Antibody mutations against an HPr family phosphocarrier protein

The target, an HPr family phosphocarrier protein from a Clostridiales bacterium: MMIERKVRLHTLNDIKDFIIMAGKYRCDIKVKTRNKIVDGKSMMGIISLVRHQPLTVVAKGEDAVEFAGQLDKSPYKYQ

The starting antibody Fv: VH: EVQLQQSGPELVKPGASVKISCKASGYTSTDYIMNWVKQSHGKSLEWIGNIVPYVDFISYNQKFKGKATLTVDKSSTTAYMELRSLTSEDSAVYYCTRYEFLDDIKEYWGQGTTLTVSS VL: DIVMTQSHKFMSTSVGDRVSITCKASQDIDSMLAWYQQKPGQSPKLLIYSASERATGVPDRFTGSGSGTDFTFTISSVQAEDLAVYYCQQYFTKLLTFGGGTKLEIK

Predicted structure:
Amino acid sequence: MMIERKVRLHTLNDIKDFIIMAGKYRCDIKVKTRNKIVDGKSMMGIISLVRHQPLTVVAKGEDAVEFAGQLDKSPYKYQ
Amino acid sequence: EVQLQQSGPELVKPGASVKISCKASGYTSTDYIMNWVKQSHGKSLEWIGNIVPYVDFISYNQKFKGKATLTVDKSSTTAYMELRSLTSEDSAVYYCTRYEFLDDIKEYWGQGTTLTVSS
Amino acid sequence: DIVMTQSHKFMSTSVGDRVSITCKASQDIDSMLAWYQQKPGQSPKLLIYSASERATGVPDRFTGSGSGTDFTFTISSVQAEDLAVYYCQQYFTKLLTFGGGTKLEIK
Repeated sequence: MMIERKVRLHTLNDIKDFIIMAGKYRCDIKVKTRNKIVDGKSMMGIISLVRHQPLTVVAKGEDAVEFAGQLDKSPYKYQ
Repeated sequence: EVQLQQSGPELVKPGASVKISCKASGYTSTDYIMNWVKQSHGKSLEWIGNIVPYVDFISYNQKFKGKATLTVDKSSTTAYMELRSLTSEDSAVYYCTRYEFLDDIKEYWGQGTTLTVSS
Repeated sequence: DIVMTQSHKFMSTSVGDRVSITCKASQDIDSMLAWYQQKPGQSPKLLIYSASERATGVPDRFTGSGSGTDFTFTISSVQAEDLAVYYCQQYFTKLLTFGGGTKLEIK
């Protein structure tokens, strides 16, 4: 199952909270822009994209729906 | 204008512990990441881990889990790395590096701390 | 773990020459690749990030290219002060990994 969501991760606290949440799930999580993609659990990777907000989160795997549900409750969901 | 000053070289015996400091000076912000890196003689660089002090986040390379402990004293803007149960394989130059990213991307490196573990 | 391979440990060149250093990732890292310069007795210095973006203050003669698994760092006209070891480093994953380094020697 593949799930997409848009987020705004403007602060270190937003990025940290996102990474901690993503680390609780077994699904494959990527964060991307139009032309760049990183592992959604990489602090340095996500920080390299911070100037290209909003970011797209792609989750794929068995608990992707649960992850998306938690992401939908977060303060950094964009849409 | 940020400068990172690391503590001086250490000569220690196997089994001991050492705590390397990394003090930031100049204008500093709270939006930064501190990485620690090992450079063994004749070898490449290895990432040890990072600490994000403002949000109390720490991450380690699994290879260094149990060997290294990262802390920060926010009041003195000093980061620390403690290495324990030292062996000759821990002999290396250790760097702290500070990554700032919100206004401009800036990366600062300490001068390095040479650790020699010798019997 | 993503292994970063720099196939040449040493390269010899002359002032004014064009030189290219390669780096291969063991898996697709998109463009999440940095190049560092370490001059003798000094700390590493970031030159290139995002595979091709120069860090502030880095001279135009330093360029980077590539994406996916194959990356190239080029010095278009080598200067004497470019004597250094050059490292690639990926930041696509949580675990940051470096290449083995390529020492550029100036004749």

The site includes a helical patch bearing Leu12, Asn13 and Lys16, a strand running from Lys36 to Asp39, and the stretch from Ser42 to Arg51, with its hydrophobic Met43, Met44 and Ile47. Target residues have no prefix, while H: and L: mark the antibody's heavy and light chains, each numbered sequentially.

Every structure here, and every gain, loss or tie, is a computational estimate rather than a measurement. Each round is compared with the reference, the best design so far.

Round 1. Q: Is H:Asp104→Lys with H:Ile105→Met a predicted gain in affinity? A: No, predicted affinity is about unchanged. Both CDR-H3 positions only graze Arg51, before and after. That distance may explain why even a charge reversal near an arginine matters so little. The starting design remains the reference.

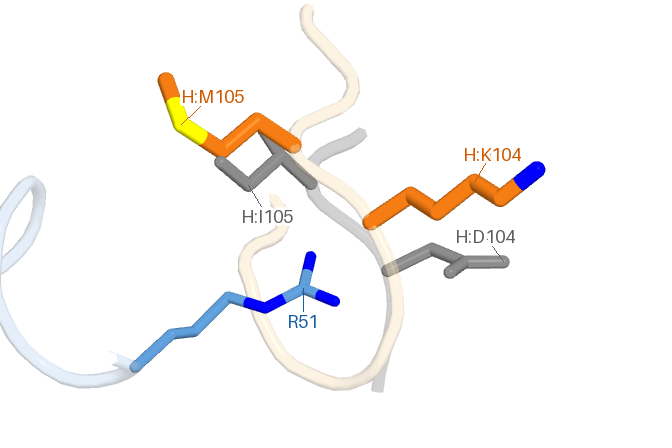
H:Asp104→Lys and H:Ile105→Met near Arg51, with old side chains gray, new ones orange and target residues blue. Each close-up shows one of several predicted models, with close polar atoms joined by dashes; a bond that most other predictions lack is treated as absent in the text.

Round 2. Q: Do H:Ile33→Met, H:Val55→Tyr and L:Met32→Lys together improve or worsen modelled binding? A: They worsen it greatly and are dropped. In the reference, H:Ile33 rests on Met43, Met44 and Ile47, H:Val55 on Leu12, Asn13 and Lys16, and L:Met32 on Lys36 and Val38. The variant cannot be placed reliably. Crowding by the tyrosine or repulsion between the new lysine and Lys36 is plausible, but neither is tested alone.

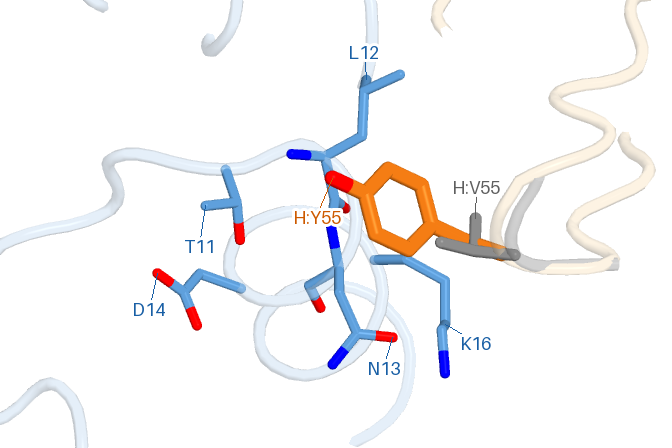
H:Val55→Tyr overlaid on the reference pose, near Leu12, Asn13 and Lys16.

Round 3. Q: What does H:Ile33→Val do to predicted affinity? A: It raises it, and this design becomes the reference. Shorter by one carbon, the CDR-H1 side chain keeps Met44 but gives up Met43 and Ile47. Lost contacts do not explain a gain, though a smaller hydrophobic group may let neighboring residues settle better.

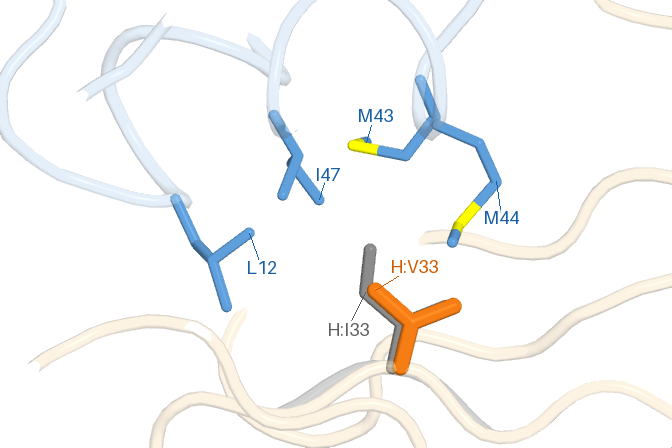
H:Ile33→Val with Leu12, Met43, Met44 and Ile47.

Round 4. Q: Is modelled binding lost with H:Asn35→His, H:Phe57→Ile and H:Asp103→Tyr? A: Yes, it declines sharply, so none is kept. Beforehand, H:Asn35 brushes Met44, H:Phe57 lies against Lys16, Ile19 and Met43, and the H:Asp103 backbone hydrogen-bonds to Arg51. Afterwards there is no trustworthy pose. Losing a flat ring and an acid near an arginine could both hurt, but the blame cannot be divided.

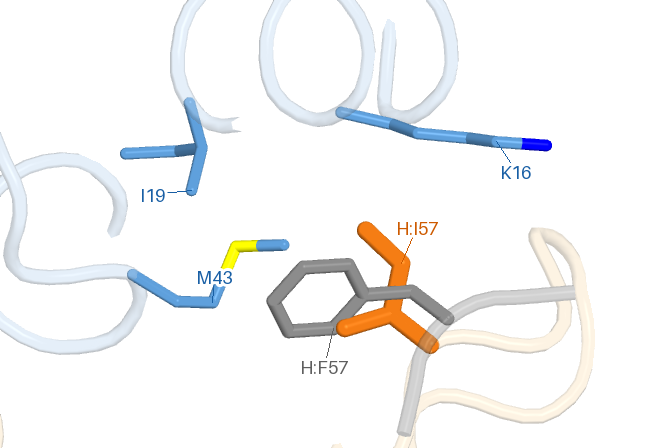
H:Phe57→Ile with Lys16, Ile19 and Met43.

Round 5. Q: Do H:Tyr32→Trp, H:Val55→Ala and L:Tyr91→Phe make a predicted gain in affinity? A: Yes, predicted affinity improves, and all three enter the reference. L:Phe91, in CDR-L3, keeps the tyrosine's packing on Met44 and Ser48 and its backbone hydrogen bond to Ser42, and adds a backbone-to-backbone bond with Gly45. Without the hydroxyl, it may seat more closely. H:Ala55 holds Asn13 and Lys16 but releases Leu12, H:Trp32 skims Leu12 as the tyrosine did, and H:Val33 loses Met44. The credit belongs to the set.

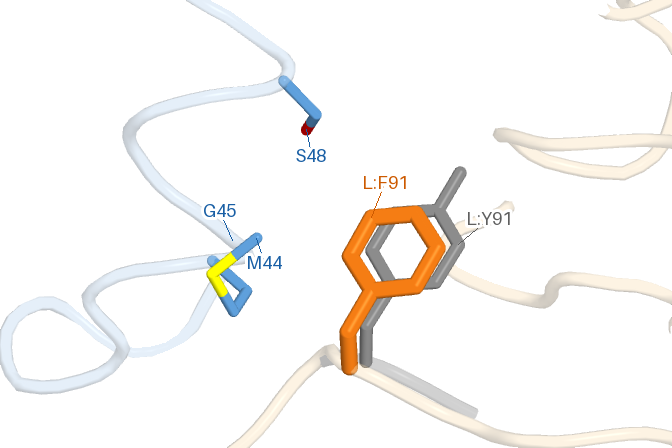
L:Tyr91→Phe with Met44, Gly45 and Ser48.

Round 6. Q: Can you tell me whether H:Tyr99→Phe improves or worsens predicted binding? A: It worsens it, so the tyrosine stays. The CDR-H3 ring keeps Met44 and adds Ile47, while H:Val33 regains Met44. These contacts do not account for the decline. The hydroxyl may help support the loop, although it shows no hydrogen bond to the target.

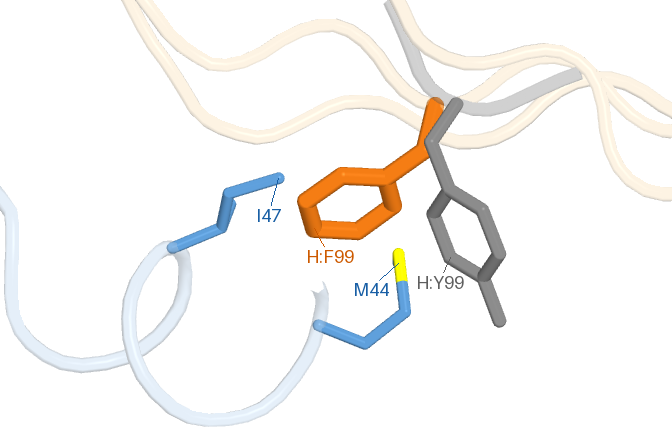
H:Tyr99→Phe with Met44 and Ile47.

Round 7. Q: What do H:Phe57→His and L:Phe92→Ile do to computed affinity? A: They lower it steeply and are discarded. H:Phe57 covers Lys16, Ile19, Ile20 and Met43, while L:Phe92 lies along Lys30, Ile37, Val38 and Asp39, pairing its backbone with that of Asp39. With both replaced, the model finds no convincing arrangement. A polar ring and a branched side chain probably cover these surfaces less well.

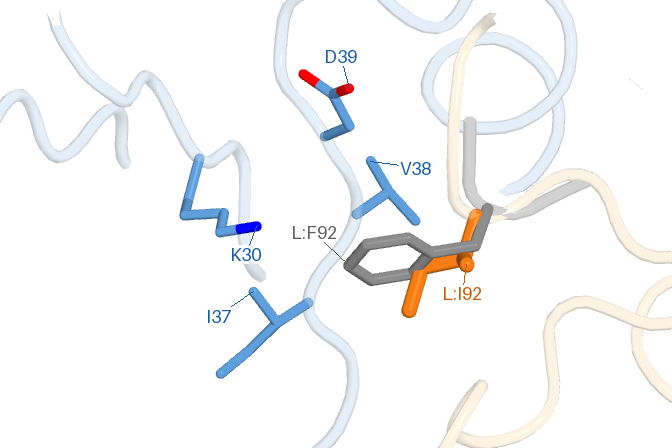
L:Phe92→Ile with Lys30, Ile37, Val38 and Asp39.

Round 8. Q: Is predicted binding lost with H:Tyr54→Val? A: No, it is roughly preserved, and the reference stands. The CDR-H2 tyrosine has no lasting contact, whereas valine touches Leu12 and hydrogen-bonds through its backbone to Asn13. H:Val33 recovers Met44, but H:Phe57 loses Ile19, so the changes may offset one another.

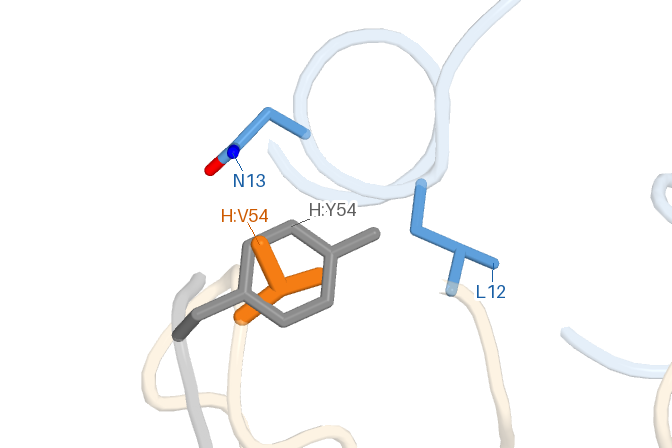
H:Tyr54→Val with Leu12 and Asn13.

Round 9. Q: Is H:Phe57→Glu a predicted gain-of-affinity mutation? A: No, it greatly reduces predicted affinity and is rejected. The packing on Lys16, Ile19, Ile20 and Met43 gives way to an uncertain pose, this time through a single mutation. Glutamate might seem a partner for Lys16, but this CDR-H2 position apparently needs a nonpolar face against the lysine's carbon chain and its hydrophobic neighbors.

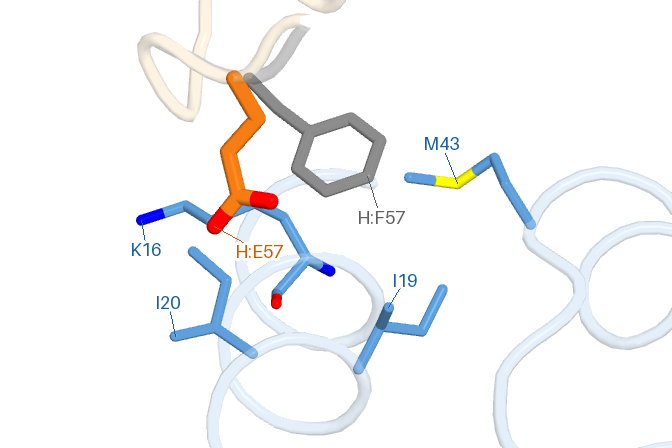
H:Phe57→Glu overlaid on the reference pose, near Lys16, Ile19, Ile20 and Met43.

Round 10. Q: Do H:Ala55→Glu, H:Phe57→Tyr and L:Phe92→Pro improve or worsen modelled binding? A: They worsen it greatly, and none carries forward. H:Glu55 loses the alanine's hold on Asn13 and Lys16. H:Tyr57 keeps Lys16 and Met43 but not Ile19 or Ile20. L:Pro92 retains the backbone bond with Asp39 yet packs only against Val38, and L:Phe91 loses Ser42 and Met44. The interface thins on both chains, which probably explains the drop.

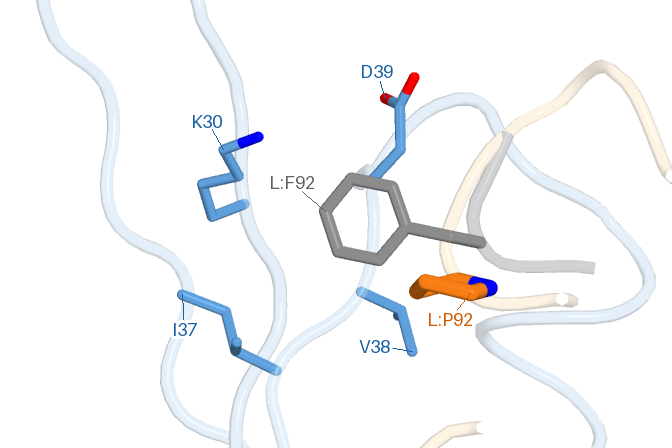
L:Phe92→Pro with Lys30, Ile37, Val38 and Asp39.

Round 11. Q: What do H:Phe57→Lys, L:Ser31→Ala and L:Phe91→Ser do to predicted affinity? A: They lower it markedly, leaving the reference in place. No dependable pose emerges. L:Ser31 only brushes Lys36, so the rings are likelier causes: lysine puts a positive charge near Lys16, and serine is too small to replace the packing on Met44 and Ser48.

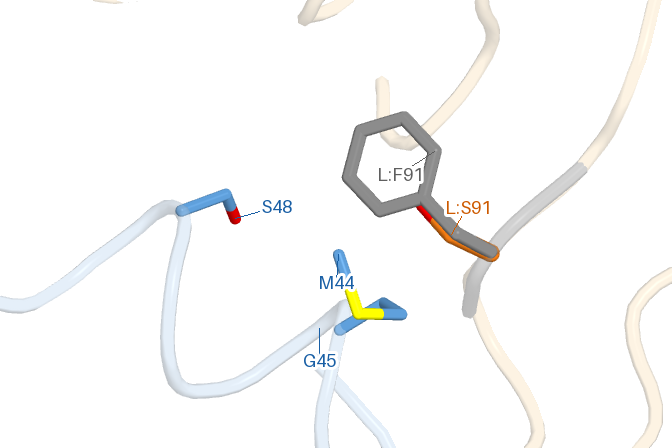
L:Phe91→Ser overlaid on the reference pose, near Met44, Gly45 and Ser48.

Round 12. Q: Is modelled binding lost with H:Leu102→Glu and L:Asp30→Asn? A: No, it is gained, and both join the reference. In CDR-L1, L:Asn30 keeps the aspartate's packing on Lys36 and Ile37 and its hydrogen bond to the Ile37 backbone, and adds one to the Asn35 backbone. An amide can donate hydrogen bonds as well as accept them, which may suit this strand edge. Neither residue at H:102 makes steady contact, though the new charge could act at a distance. H:Ile105 now meets Arg51, and H:Phe57 loses Ile19 and Ile20. Neither mutation can be credited alone.

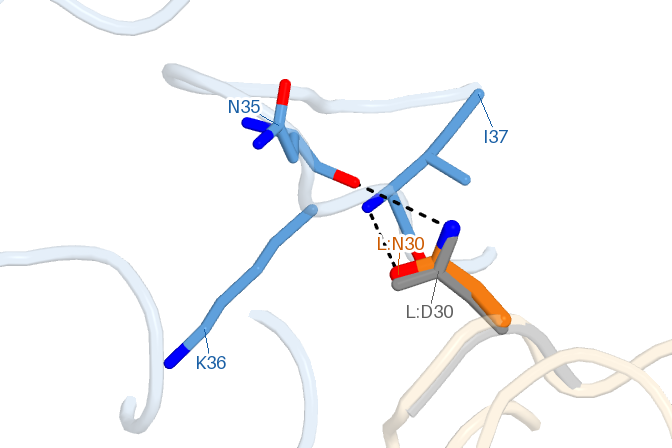
L:Asp30→Asn with Asn35, Lys36 and Ile37.

Round 13. Q: Do H:Phe57→Tyr, L:Phe91→Met and L:Phe92→Ile make a predicted gain in affinity? A: No, they reduce predicted affinity and are set aside. H:Tyr57 matches the contacts with Lys16 and Met43. L:Met91, however, only grazes the Ser42 to Ser48 stretch that the ring gripped. L:Ile92 keeps Ile37, Val38 and the backbone bond with Asp39, but loses packing on Lys30 and Asp39. A new H:Asp104 salt bridge to Arg51 and an L:Ser50 contact with Lys36 apparently cannot compensate.

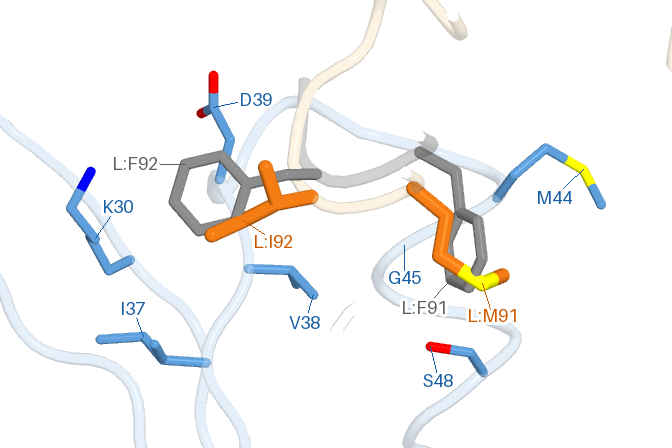
L:Phe91→Met and L:Phe92→Ile with Ile37, Val38, Asp39, Met44, Gly45 and Ser48.

Round 14. Q: Can you tell me whether L:Phe91→Leu improves or worsens computed binding? A: It worsens it, so phenylalanine stays. Leucine keeps Met44 and the backbone bond to Ser42, but loses Ser48 and both the packing and the bond at Gly45. L:Met32 gains Leu49, while H:Ile105 loses Arg51 and L:Asn30 its bond to Asn35. Hydrophobicity alone seems insufficient where a flat ring can lie close to a glycine.

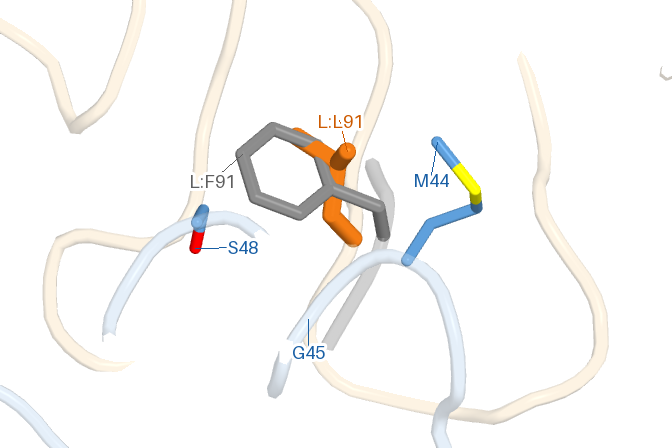
L:Phe91→Leu with Met44, Gly45 and Ser48.

Round 15. Q: What do H:Asp31→Glu and H:Ala55→Val do to predicted affinity? A: Nothing meaningful, and the reference is unchanged. The longer H:Glu31 still touches Leu12 and adds a hydrogen bond to its backbone. H:Val55 meets Asn13 and Lys16 just as alanine does, suggesting that either small side chain fits.

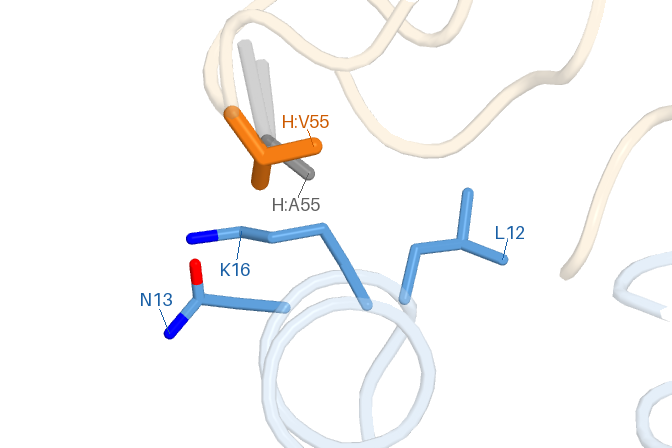
H:Ala55→Val with Leu12, Asn13 and Lys16.

Round 16. Q: Is modelled binding lost with H:Trp32→Phe, H:Phe101→Val and L:Phe92→Tyr? A: No, it is about preserved, and the reference is retained. H:32 stays at the fringe of Leu12. H:Val101 keeps Leu12 and Ile47 but gives up His10, Thr11, Ile15 and Val50. L:Tyr92 keeps its hold on Ile37 through Asp39, losing only Lys30. H:Asp31 also loses Leu12, and H:Ile105 loses Arg51. The contacts do not explain why so many losses cost so little.

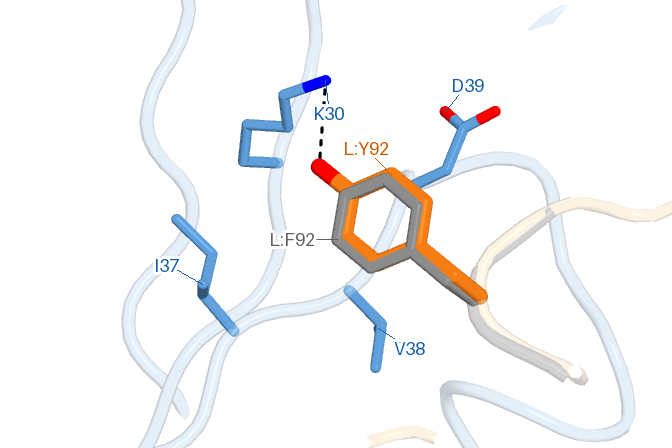
L:Phe92→Tyr with Lys30, Ile37, Val38 and Asp39.

The best design overall comes from round 12. It carries H:Tyr32→Trp, H:Ile33→Val, H:Val55→Ala, H:Leu102→Glu, L:Asp30→Asn and L:Tyr91→Phe. It is predicted to bind far better than the start, with a confidently modelled interface that also has salt bridges from L:Glu53 to Lys36 and Arg51.

Its sequence: VH: EVQLQQSGPELVKPGASVKISCKASGYTSTDWVMNWVKQSHGKSLEWIGNIVPYADFISYNQKFKGKATLTVDKSSTTAYMELRSLTSEDSAVYYCTRYEFEDDIKEYWGQGTTLTVSS VL: DIVMTQSHKFMSTSVGDRVSITCKASQDINSMLAWYQQKPGQSPKLLIYSASERATGVPDRFTGSGSGTDFTFTISSVQAEDLAVYYCQQFFTKLLTFGGGTKLEIK

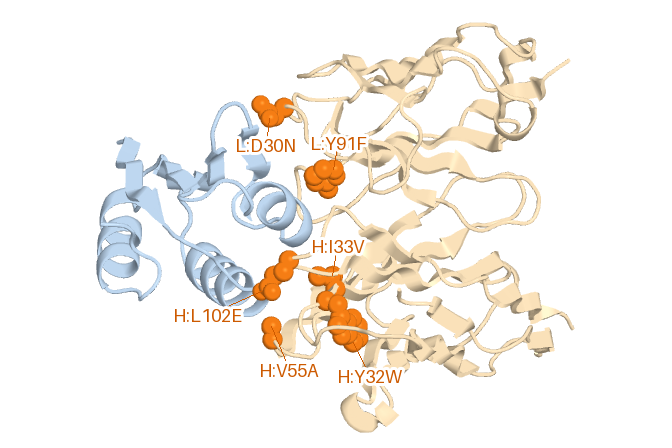
The final complex, with the target pale blue, the binder pale orange and side chains that differ from the start as orange spheres.

Q: What does this target want from a binder? A: The predictions favor aromatic rings at the main contacts: phenylalanine at H:57 against Lys16 and Met43, phenylalanine at L:91 against Met44, Gly45 and Ser48, and tyrosine at H:99 against Met44 and Ile47. At L:92, phenylalanine or tyrosine lies along Ile37 to Asp39. Backbone hydrogen bonds from CDR-L3 to Asp39, Ser42 and Gly45 accompany this packing.

Around these rings, the predictions favor valine at H:33, alanine or valine at H:55 and, on the evidence of a paired change, asparagine at L:30. H:101 needs to be no larger than valine in the one combination tested, and H:31, H:54, H:104 and H:105 tolerate the changes tried. They disfavor charge at H:57, removing the H:Tyr99 hydroxyl, and nonaromatic residues at L:91 or L:92, although L:92 is never changed alone. Extra contacts do not by themselves make a better predicted binder.